# Reading a Toxin's Surface: A Nanobody Interface, Residue by Residue

## The starting design

The target is a toxin from the bacterium *Rothia*; the sequence shown may be only one of its domains. The binder is a nanobody, a single antibody domain that usually recognises its partner through three loops. Here the first loop includes positions 28 to 33, the second 50 to 58 and the third 96 to 105, counting sequentially along the chain.

Target sequence: MKFIFLPSAAKHGYTEADALNAMENHMHEIHNFDGSRTPGRPTTTLHIGMAENGDIIEVLSHYITPDVIIFHCMKLRGKTLARVYSLDI

Starting binder sequence: QVQLVESGGGLVQAGGSLRLSCAASGSIHPLYFRGWYRQAPGKQRELVATIFSFGSTRYADSVKGRFTISRDNAKNTVYLQMNSLKPEDTAVYYCRHWDFYPDDTLTYWGQGTQVTVSS

Computed backbone of the complex, before any changes:
């Protein structure tokens, strides 16, 4: 298993180490976060956890056997958190 | 704006207890996290415990079963009850608050309170 940290995940100033820390020590892990179930396409997993500096971050990844592709990593947003709890905000 | 006032730190013998308080002043958003972080000299700051505005809690493995985070919404105050304290719990403890708006997240830190656990 390898972790692949895409350029899209780096654009908000967090590193692969930040994303991995949030994934290993997650506060939340939500499989199939986007609800898409297209056959043959990977599902999206959301992790909410901490970056190494203590920021609470949201990380999106695909599991594409045997690898994990990290394509999104940024400071946790209220709309993401609201979706986890099914809130209207 | 939110301001955070921490209290309850101090010196305690190993095996003892302390209760930290983090009172928030100002208007807070209904959707928030509040939590405690700690930083020992020469170490990175680490998350200790969090509480979500709807009551769910989370703890670092190193403190599970010994620390309890709780809140009093009427006072806008979050507490950290620390029991069975160990010398390795010695650190500056920081309160952090996160207000979550749909497209913006506002974050605030307290000034920190020292906890020292002697053998």
């Amino acid at each position: 298993m390898k972790f692949i940290f895409l350029p899209s995940a780096a654009k908000h100033g967090y590193t692969e180490a930040d994303a991995l820390n949030a994934m290993e020590n997650h506060m939340h892990e939500i499989h199939n976060f986007d609800g898409s179930r297209t056959p043959g396409r990977p599902t999206t997993t959301l992790h909410i956890g901490m970056a190494e500096n203590g920021d609470i971050i949201e990380v999106l990844s695909h599991y594409i056997t045997p690898d994990v592709i990290i394509f999104h990593c940024m400071k946790l947003r209220g709309k993401t958190l609201a979706r986890v709890y099914s809130l209207d905000i | 704006q939110v301001q955070l006032v921490e209290s309850g730190g101090g010196l305690v013998q190993a095996g003892g207890s302390l209760r930290l308080s983090c009172a928030a002043s100002g208007s807070i958003h209904p959707l928030y996290f509040r939590g405690w972080y700690r930083q020992a000299p020469g170490k990175q700051r680490e998350l200790v415990a969090t509480i979500f505005s709807f009551g769910s809690t989370r703890y670092a493995d190193s403190v599970k079963g010994r620390f309890t985070i709780s809140r009093d919404n009427a006072k806008n105050t979050v507490y950290l009850q620390m029991n069975s304290l160990k010398p390795e719990d010695t650190a500056v403890y920081y309160c952090r608050h996160w207000d979550f708006y749909p497209d913006d997240t506002l974050t605030y830190w307290g000034q920190g309170t020292q906890v020292t656990v002697s053998s």

All structures and effects described here come from computation, not from experiment. For the starting design, the modelling gives no dependable placement on the toxin, so none of its side chains can be assigned a contact. It does bring varied chemistry to its loops: aromatic residues at F33, F52, F54, W98 and F100, and polar or charged ones at S56, R58, D103 and T105. Each variant below changes the running best, which moves on only when a variant replaces it.

## The tip of the third loop and its neighbours

The first variant combines S56N in the second loop with D103S in the third. One swap exchanges a small polar side chain for a larger one; the other removes a negative charge. Neither original residue has an assignable contact. Predicted binding is essentially unchanged, and the running best stays. The variant has no reliable placement either, so the contacts cannot say whether the swaps are neutral or offset each other.

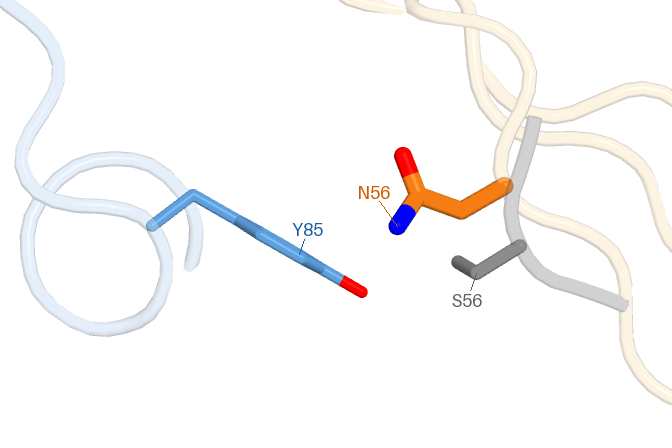
S56N near target residue Y85, with the old side chain in gray, the new one in orange and the target in blue. The close-ups each come from a single predicted structure, whose polar contacts are dashed; the description keeps to bonds found in a majority of the models.

The next variant joins F33H in the first loop to P102T and T105P in the third. F33 is a large, greasy aromatic, while H33 is more polar; the other two swaps remove one proline and introduce another. The old contacts are again unknown. The set is predicted to impair binding, and the starting design remains the running best. With no dependable placement before or after, the contacts offer no explanation.

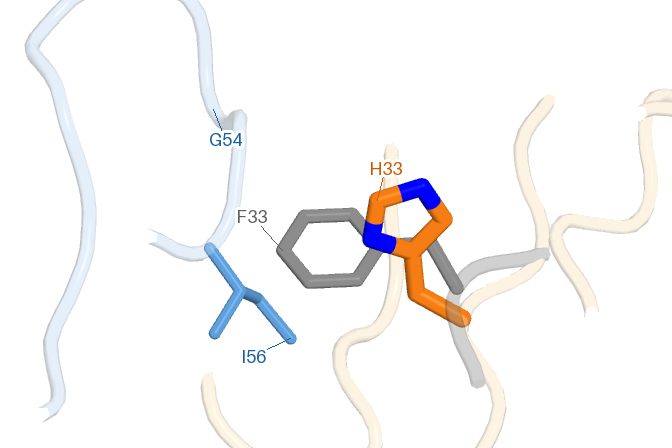
F33H near target residues G54 and I56, with the earlier binder laid onto the variant's pose.

R58N and T105Q come next. The first replaces a long, positively charged side chain with a short, neutral amide; the second replaces a small polar side chain with a longer amide. Neither starting residue has a known contact. Together they are predicted to improve binding by a large margin, and both are carried forward. A clear interface now appears in the model. N58 hydrogen-bonds to the backbone of target N25, while Q105 hydrogen-bonds to the backbone of I56 and L76 and rests against I56 and K75. An amide suits exposed backbone well, which probably helps, though the two swaps are not separated.

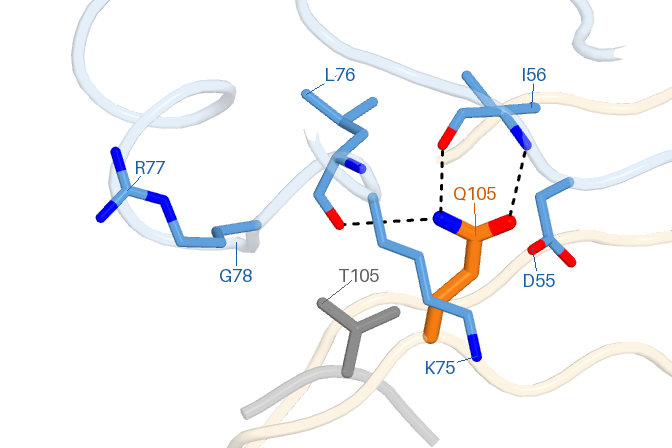
T105Q beside target residues I56, K75 and L76.

## The first loop

Y32I is paired with Q105E. In the running best, Y32 only grazes target L81, whereas Q105 makes the backbone hydrogen bonds just described. The pair is predicted to impair binding severely, so Y32 and Q105 stay. The dependable placement is lost, and with it any view of what I32 or E105 does. Charge alone is no easy explanation, since E105 would be negative near the positive K75.

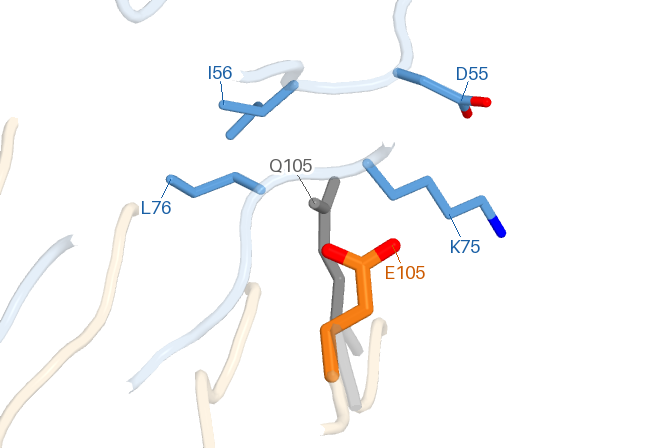
Q105E beside target residues I56, K75 and L76.

L31F and T50R are tried together. L31 nestles against L81, A82 and Y85 on a target helix, and T50 touches M27 on a strand. This variant, too, is predicted to bind far less well, and the running best is unchanged. No trustworthy placement remains. A plausible inference is that R50 brings bulk and charge to a spot beside greasy M27, but L31F may share the cost.

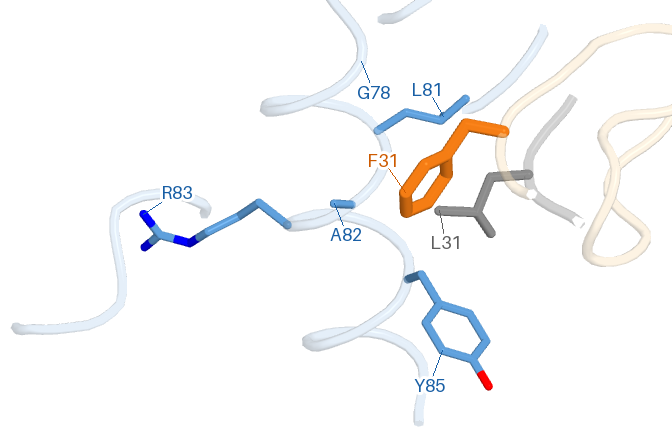
L31F near target residues L81, A82 and Y85, with the variant laid onto the earlier design's pose.

The next three swaps are I28V, F33I and P102E. I28 and P102 have no steady contact with the toxin. F33 spans M27, I48, I56, L76 and L81, a greasy patch shared by strands, a loop and a helix. The combination is predicted to improve binding, and all three swaps join the running best. I33 keeps only M27 and I56, while V28 and E102 still touch nothing steadily. Elsewhere, F52 gains M27 and I48 but loses V84, and N58 now hydrogen-bonds to the backbone of M27. The smaller I33 may let its neighbours settle better, but the variant does not isolate that effect.

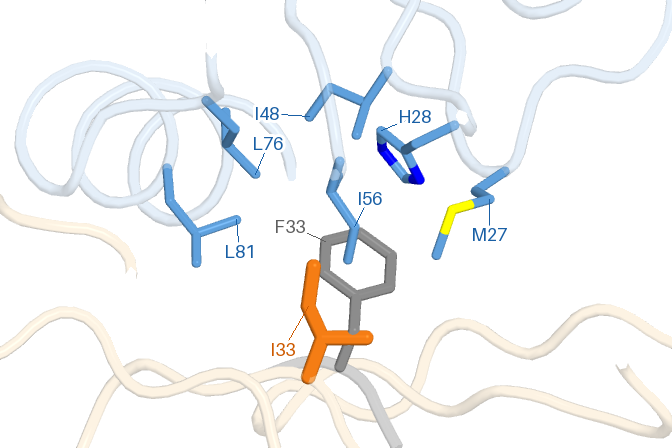
F33I among target residues M27, I48, I56, L76 and L81.

## Where the loops meet

L31S, F52I and Q105F alter one position in each loop. L31 covers L81, A82 and Y85; F52 covers M27, H28, I48 and L81; Q105 holds the backbone of I56 and L76. Predicted binding falls sharply, and the running best stands. The model no longer places the binder reliably. The likely cost is a combined loss of greasy surface at 31 and 52 and of hydrogen-bonding ability at 105, in unknown proportions.

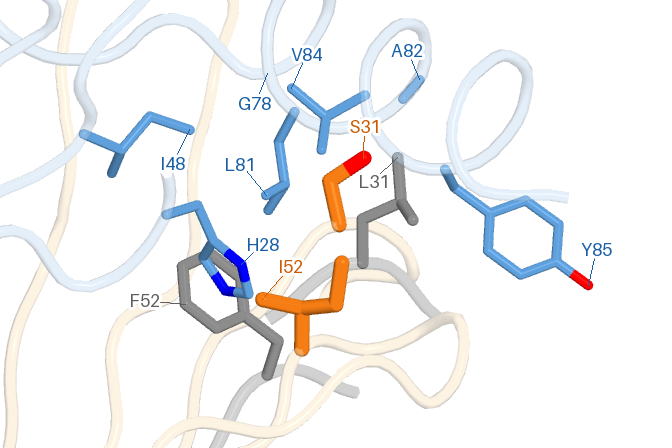
L31S and F52I near target residues I48, L81, A82 and Y85.

N58L and Q105L both turn amides into greasy side chains. N58 touches M27 and hydrogen-bonds to its backbone, and Q105 makes its paired backbone bonds. Together the swaps are predicted to impair binding severely; neither is kept. L58 still lies against M27 and adds H26, while L105 moves to L76 and G78. All the hydrogen bonds from these two side chains vanish, as they must, because leucine's side chain cannot form them. That is the simplest reading, although W98 and F100 lose contacts too.

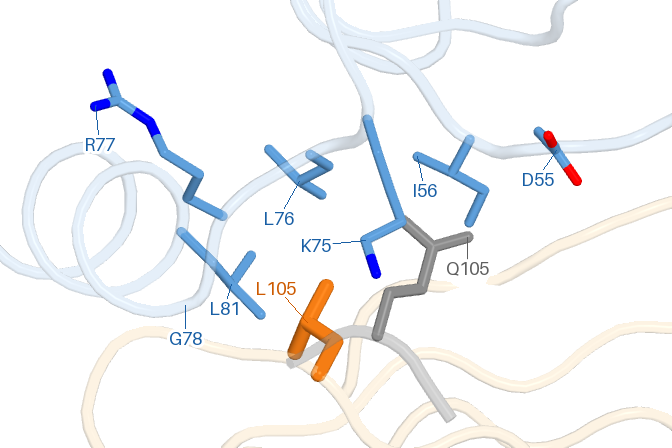
Q105L near target residues I56, K75, L76 and G78.

F52L is combined with S56R. F52 fills the space between M27, H28, I48 and L81, while S56 hydrogen-bonds to H28. The variant is predicted to impair binding, and the running best holds. L52 keeps only H28 and L81. R56 reaches H28 and V84 and forms a salt bridge with D88, at the far end of the helical surface. Since R56 gains an opposite charge, the smaller L52 is the likelier source of the loss, but that remains an inference.

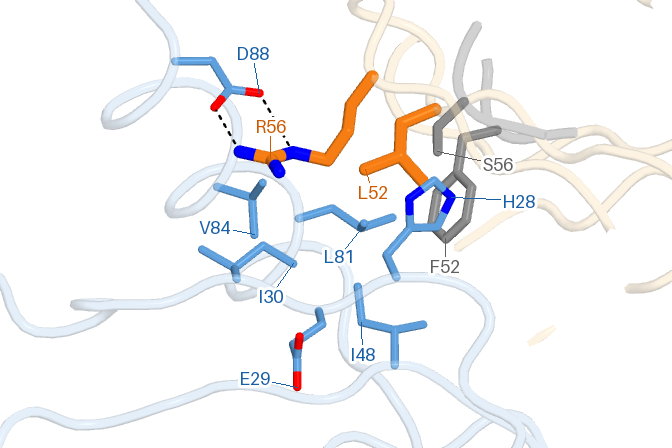
F52L and S56R near target residues H28, I48, L81, V84 and D88.

## Around F100, W98 and F54

N58K and F100K place two positive charges in the interface. N58 has its contact and backbone bond at M27; F100 lies across L76, R77, G78 and L81, where a loop runs into the helix. The prediction is a large loss of binding, and both old residues stay. K58 still touches M27 but loses the hydrogen bond, and K100 keeps only G78. Lysine is a poor replacement for a broad aromatic ring, and the positive R77 nearby is unlikely to help.

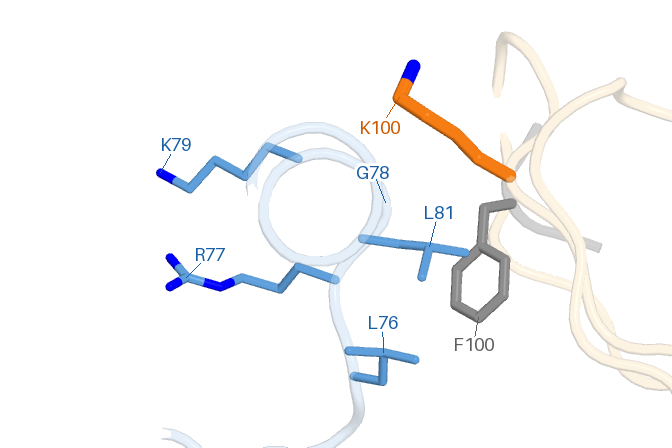
F100K near target residues L76, R77, G78 and L81.

L31T and W98F trim two greasy side chains. L31 touches L81, A82 and Y85, while W98 bridges M50 and I56. The variant is predicted to impair binding and is set aside. T31 retains only L81, and F98 only I56. The N58 hydrogen bond to M27 and a backbone-to-backbone bond between D103 and G78 also disappear. Smaller side chains covering less greasy surface offer a fair explanation, without showing which swap costs more.

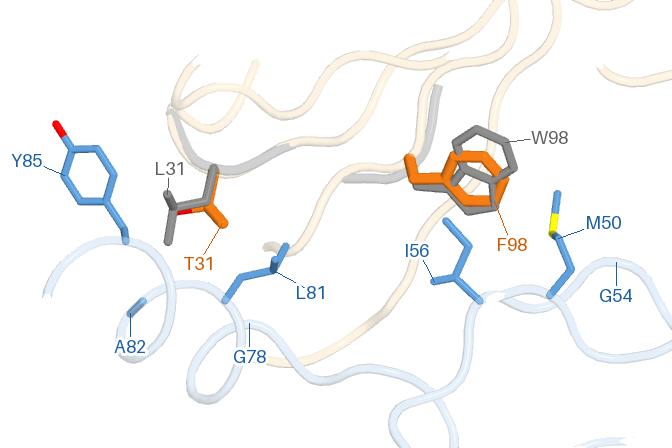
L31T and W98F near target residues M50, I56, L81, A82 and Y85.

L31I, Y32W and F54R are grouped next. L31 has its three helix contacts, Y32 scarcely meets L81, and F54 sits against L81, V84 and Y85. Predicted binding is impaired, so all three original residues remain. I31 loses Y85, W32 has no steady contact, and R54 keeps Y85 alone, adding a hydrogen bond to its backbone. One new polar bond may not repay the greasy cover lost from L81 and V84.

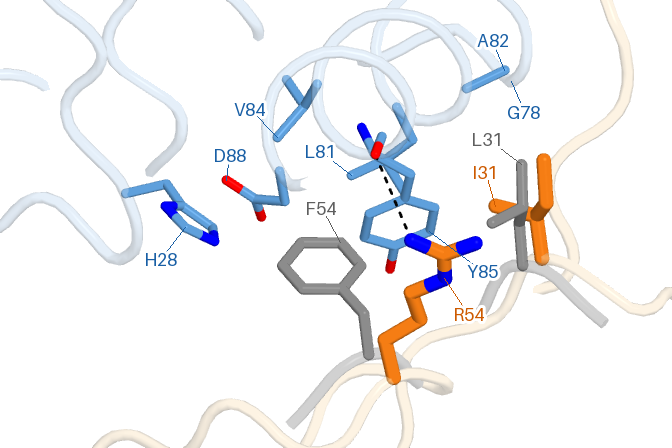
L31I and F54R near target residues L81, A82, V84 and Y85.

## The outer edge of the second loop

F54W and S56R are made together. F54 rests on L81, V84 and Y85, and S56 hydrogen-bonds to H28. The variant is predicted to improve binding, and W54 and R56 both enter the running best. W54 keeps all three of F54's contacts and adds D88, including a hydrogen bond. R56 keeps the bond to H28 and forms a salt bridge with D88. In the third loop, R96 and W98 gain contacts with G54, each through a hydrogen bond to its backbone. New polar partners for the negative D88, with the greasy contacts preserved, probably account for part of the gain; the split between W54 and R56 is unknown.

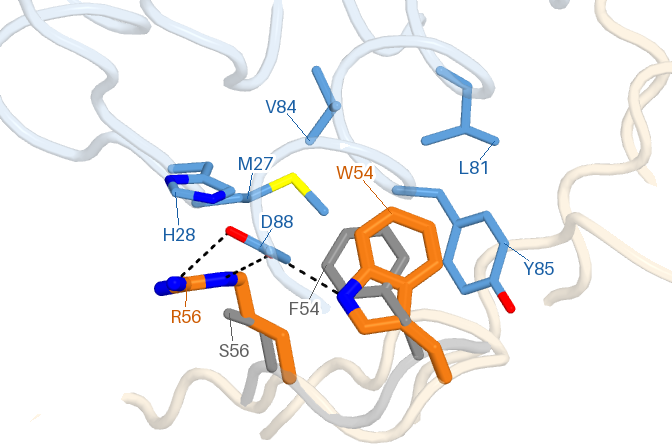
F54W and S56R near target residues H28, L81, V84, Y85 and D88.

F52L returns, now with R96Y and F100V. F52 touches M27, I48 and L81; R96 lies against G54 and bonds to its backbone; F100 covers L76, R77, G78 and L81. The set is predicted to impair binding severely, leaving the running best as it was. The whole binder shifts in the model. L52 contacts H28 and L81, Y96 moves to M27, and V100 retains only G78. Two aromatic rings have given way to smaller side chains, a likely contributor, but the shift prevents any finer division of blame.

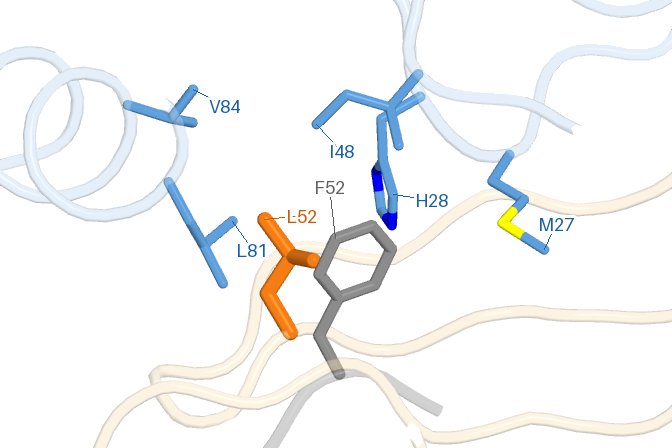
F52L near target residues M27, H28, I48 and L81.

L31F is paired with W54I. By now L31 touches A82 and Y85, while W54 covers L81, V84, Y85 and D88 and hydrogen-bonds to D88. Predicted binding drops by a large margin, and neither swap is adopted. F31 keeps both of leucine's contacts, but I54 keeps only Y85. The salt bridge between R56 and D88 also goes. Isoleucine is smaller than tryptophan and its side chain cannot hydrogen-bond, so W54I seems the more probable cause.

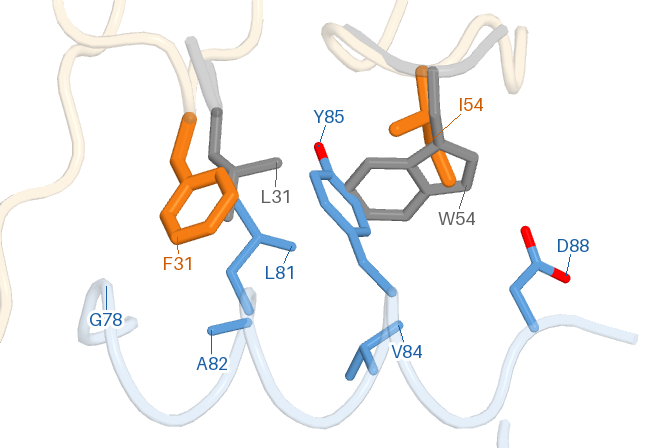
L31F and W54I near target residues L81, A82, V84, Y85 and D88.

## The greasy centre of the interface

I33F and F100Y both add size, and the second also adds a hydroxyl. I33 sits between M27 and I56; F100 spans L76, R77, G78 and L81. The pair is predicted to impair binding strongly, and the running best persists. F33 touches the same two residues as I33, and Y100 loses only R77. D103 also comes away from K79. These modest changes do not explain so large a loss.

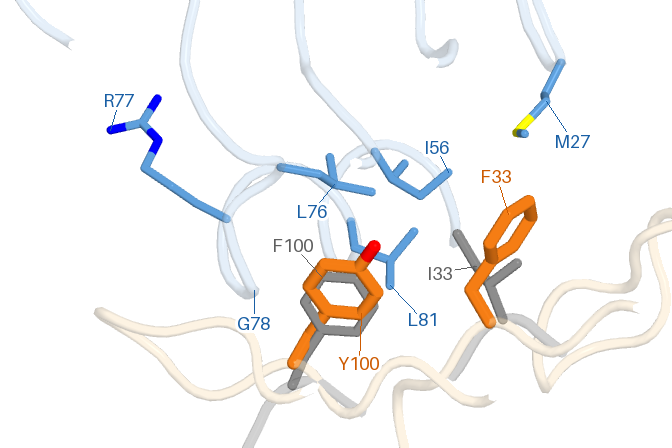
I33F and F100Y near target residues M27, I56, L76, R77, G78 and L81.

L31R, F52W and F100L change three greasy side chains. L31 meets A82 and Y85, F52 meets M27, I48 and L81, and F100 has its four-residue span. Binding is predicted to suffer a large loss, so none is retained. R31 touches L81 and A82, and W52 keeps F52's contacts and adds V84, but L100 holds only L81. A salt bridge forms between D104 and K75, while R96 loses its bond to G54. The shrunken contact at 100 is a reasonable suspect, though not an isolated one.

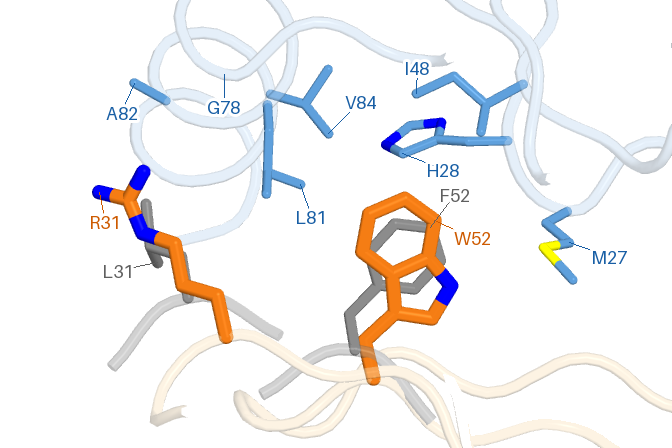
L31R and F52W near target residues M27, I48, L81, A82 and V84.

L31W, F52Y and W98V rearrange the same centre. L31 and F52 have the contacts just described; W98 touches M50 and I56 and hydrogen-bonds to the backbone of G54. The variant is predicted to bind far less well and is not carried forward. W31 keeps A82 and Y85. Y52 gains a hydrogen bond to H28 but gives up M27 and I48, and V98 keeps only I56. I33 also loses M27 and I56. The likeliest reading is that one added polar bond does not offset so much lost greasy contact.

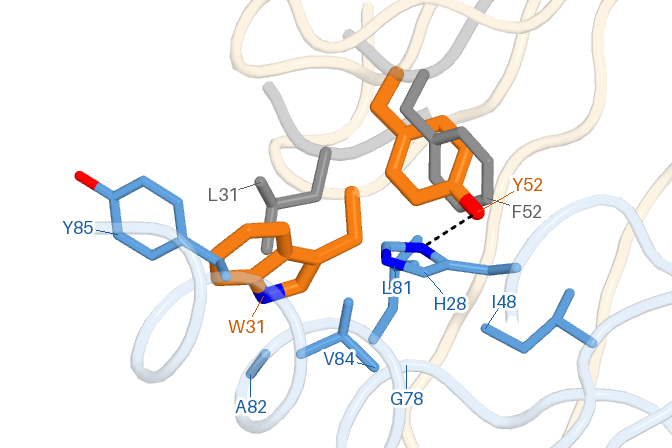
L31W and F52Y near target residues H28, I48, L81, A82 and Y85.

## What this target wants from a binder

The overall best is the variant that introduced W54 and R56, built on the earlier swaps at 28, 33, 58, 102 and 105. It is predicted to bind far better than the starting design, and its modelled placement is confident.

Best binder sequence: QVQLVESGGGLVQAGGSLRLSCAASGSVHPLYIRGWYRQAPGKQRELVATIFSWGRTNYADSVKGRFTISRDNAKNTVYLQMNSLKPEDTAVYYCRHWDFYEDDQLTYWGQGTQVTVSS

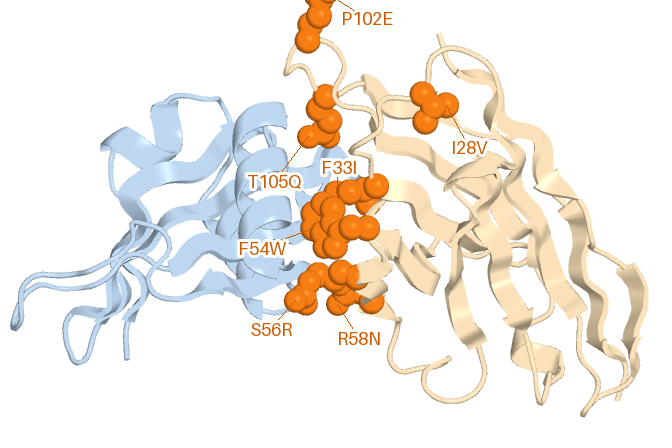
The whole complex, with the target in pale blue, the binder in pale orange and side chains that differ from the start as orange spheres.

The predictions favor a broad greasy core framed by polar contacts. At the centre, F52 covers M27, I48 and L81. Leucine, isoleucine, tyrosine and tryptophan all appear there in weaker variants, always alongside other swaps, so phenylalanine is the best-supported choice rather than a proven need. F100 likewise outlasts lysine, valine, tyrosine and leucine, and W98 outlasts phenylalanine and valine, again never tested alone. I33 fits between M27 and I56. A larger aromatic can make the same contacts there without a predicted benefit.

On the helix, L31 suits A82 and Y85. Every replacement tried comes in a weaker variant, even those that keep both contacts, so touching the right residues is not enough. Position 54 favors a wide aromatic, with tryptophan also reaching D88. Arginine at 56 can pair with that negative charge, but it appears in both a weaker and a stronger variant, so its value seems to depend on its neighbours.

At the edges, amides look well suited to the toxin's exposed backbone: N58 at M27, and Q105 at I56 and L76. Greasy or charged replacements at either position occur only in weaker variants. R96 and D103 add polar contacts at G54 and around G78 and K79, though their individual worth is less clear.

The predictions therefore advise against shrinking the central aromatics, placing lysine at 58 or 100, or giving up the amides at 58 and 105. They also caution against counting contacts alone, since some variants keep most of theirs and still fare much worse.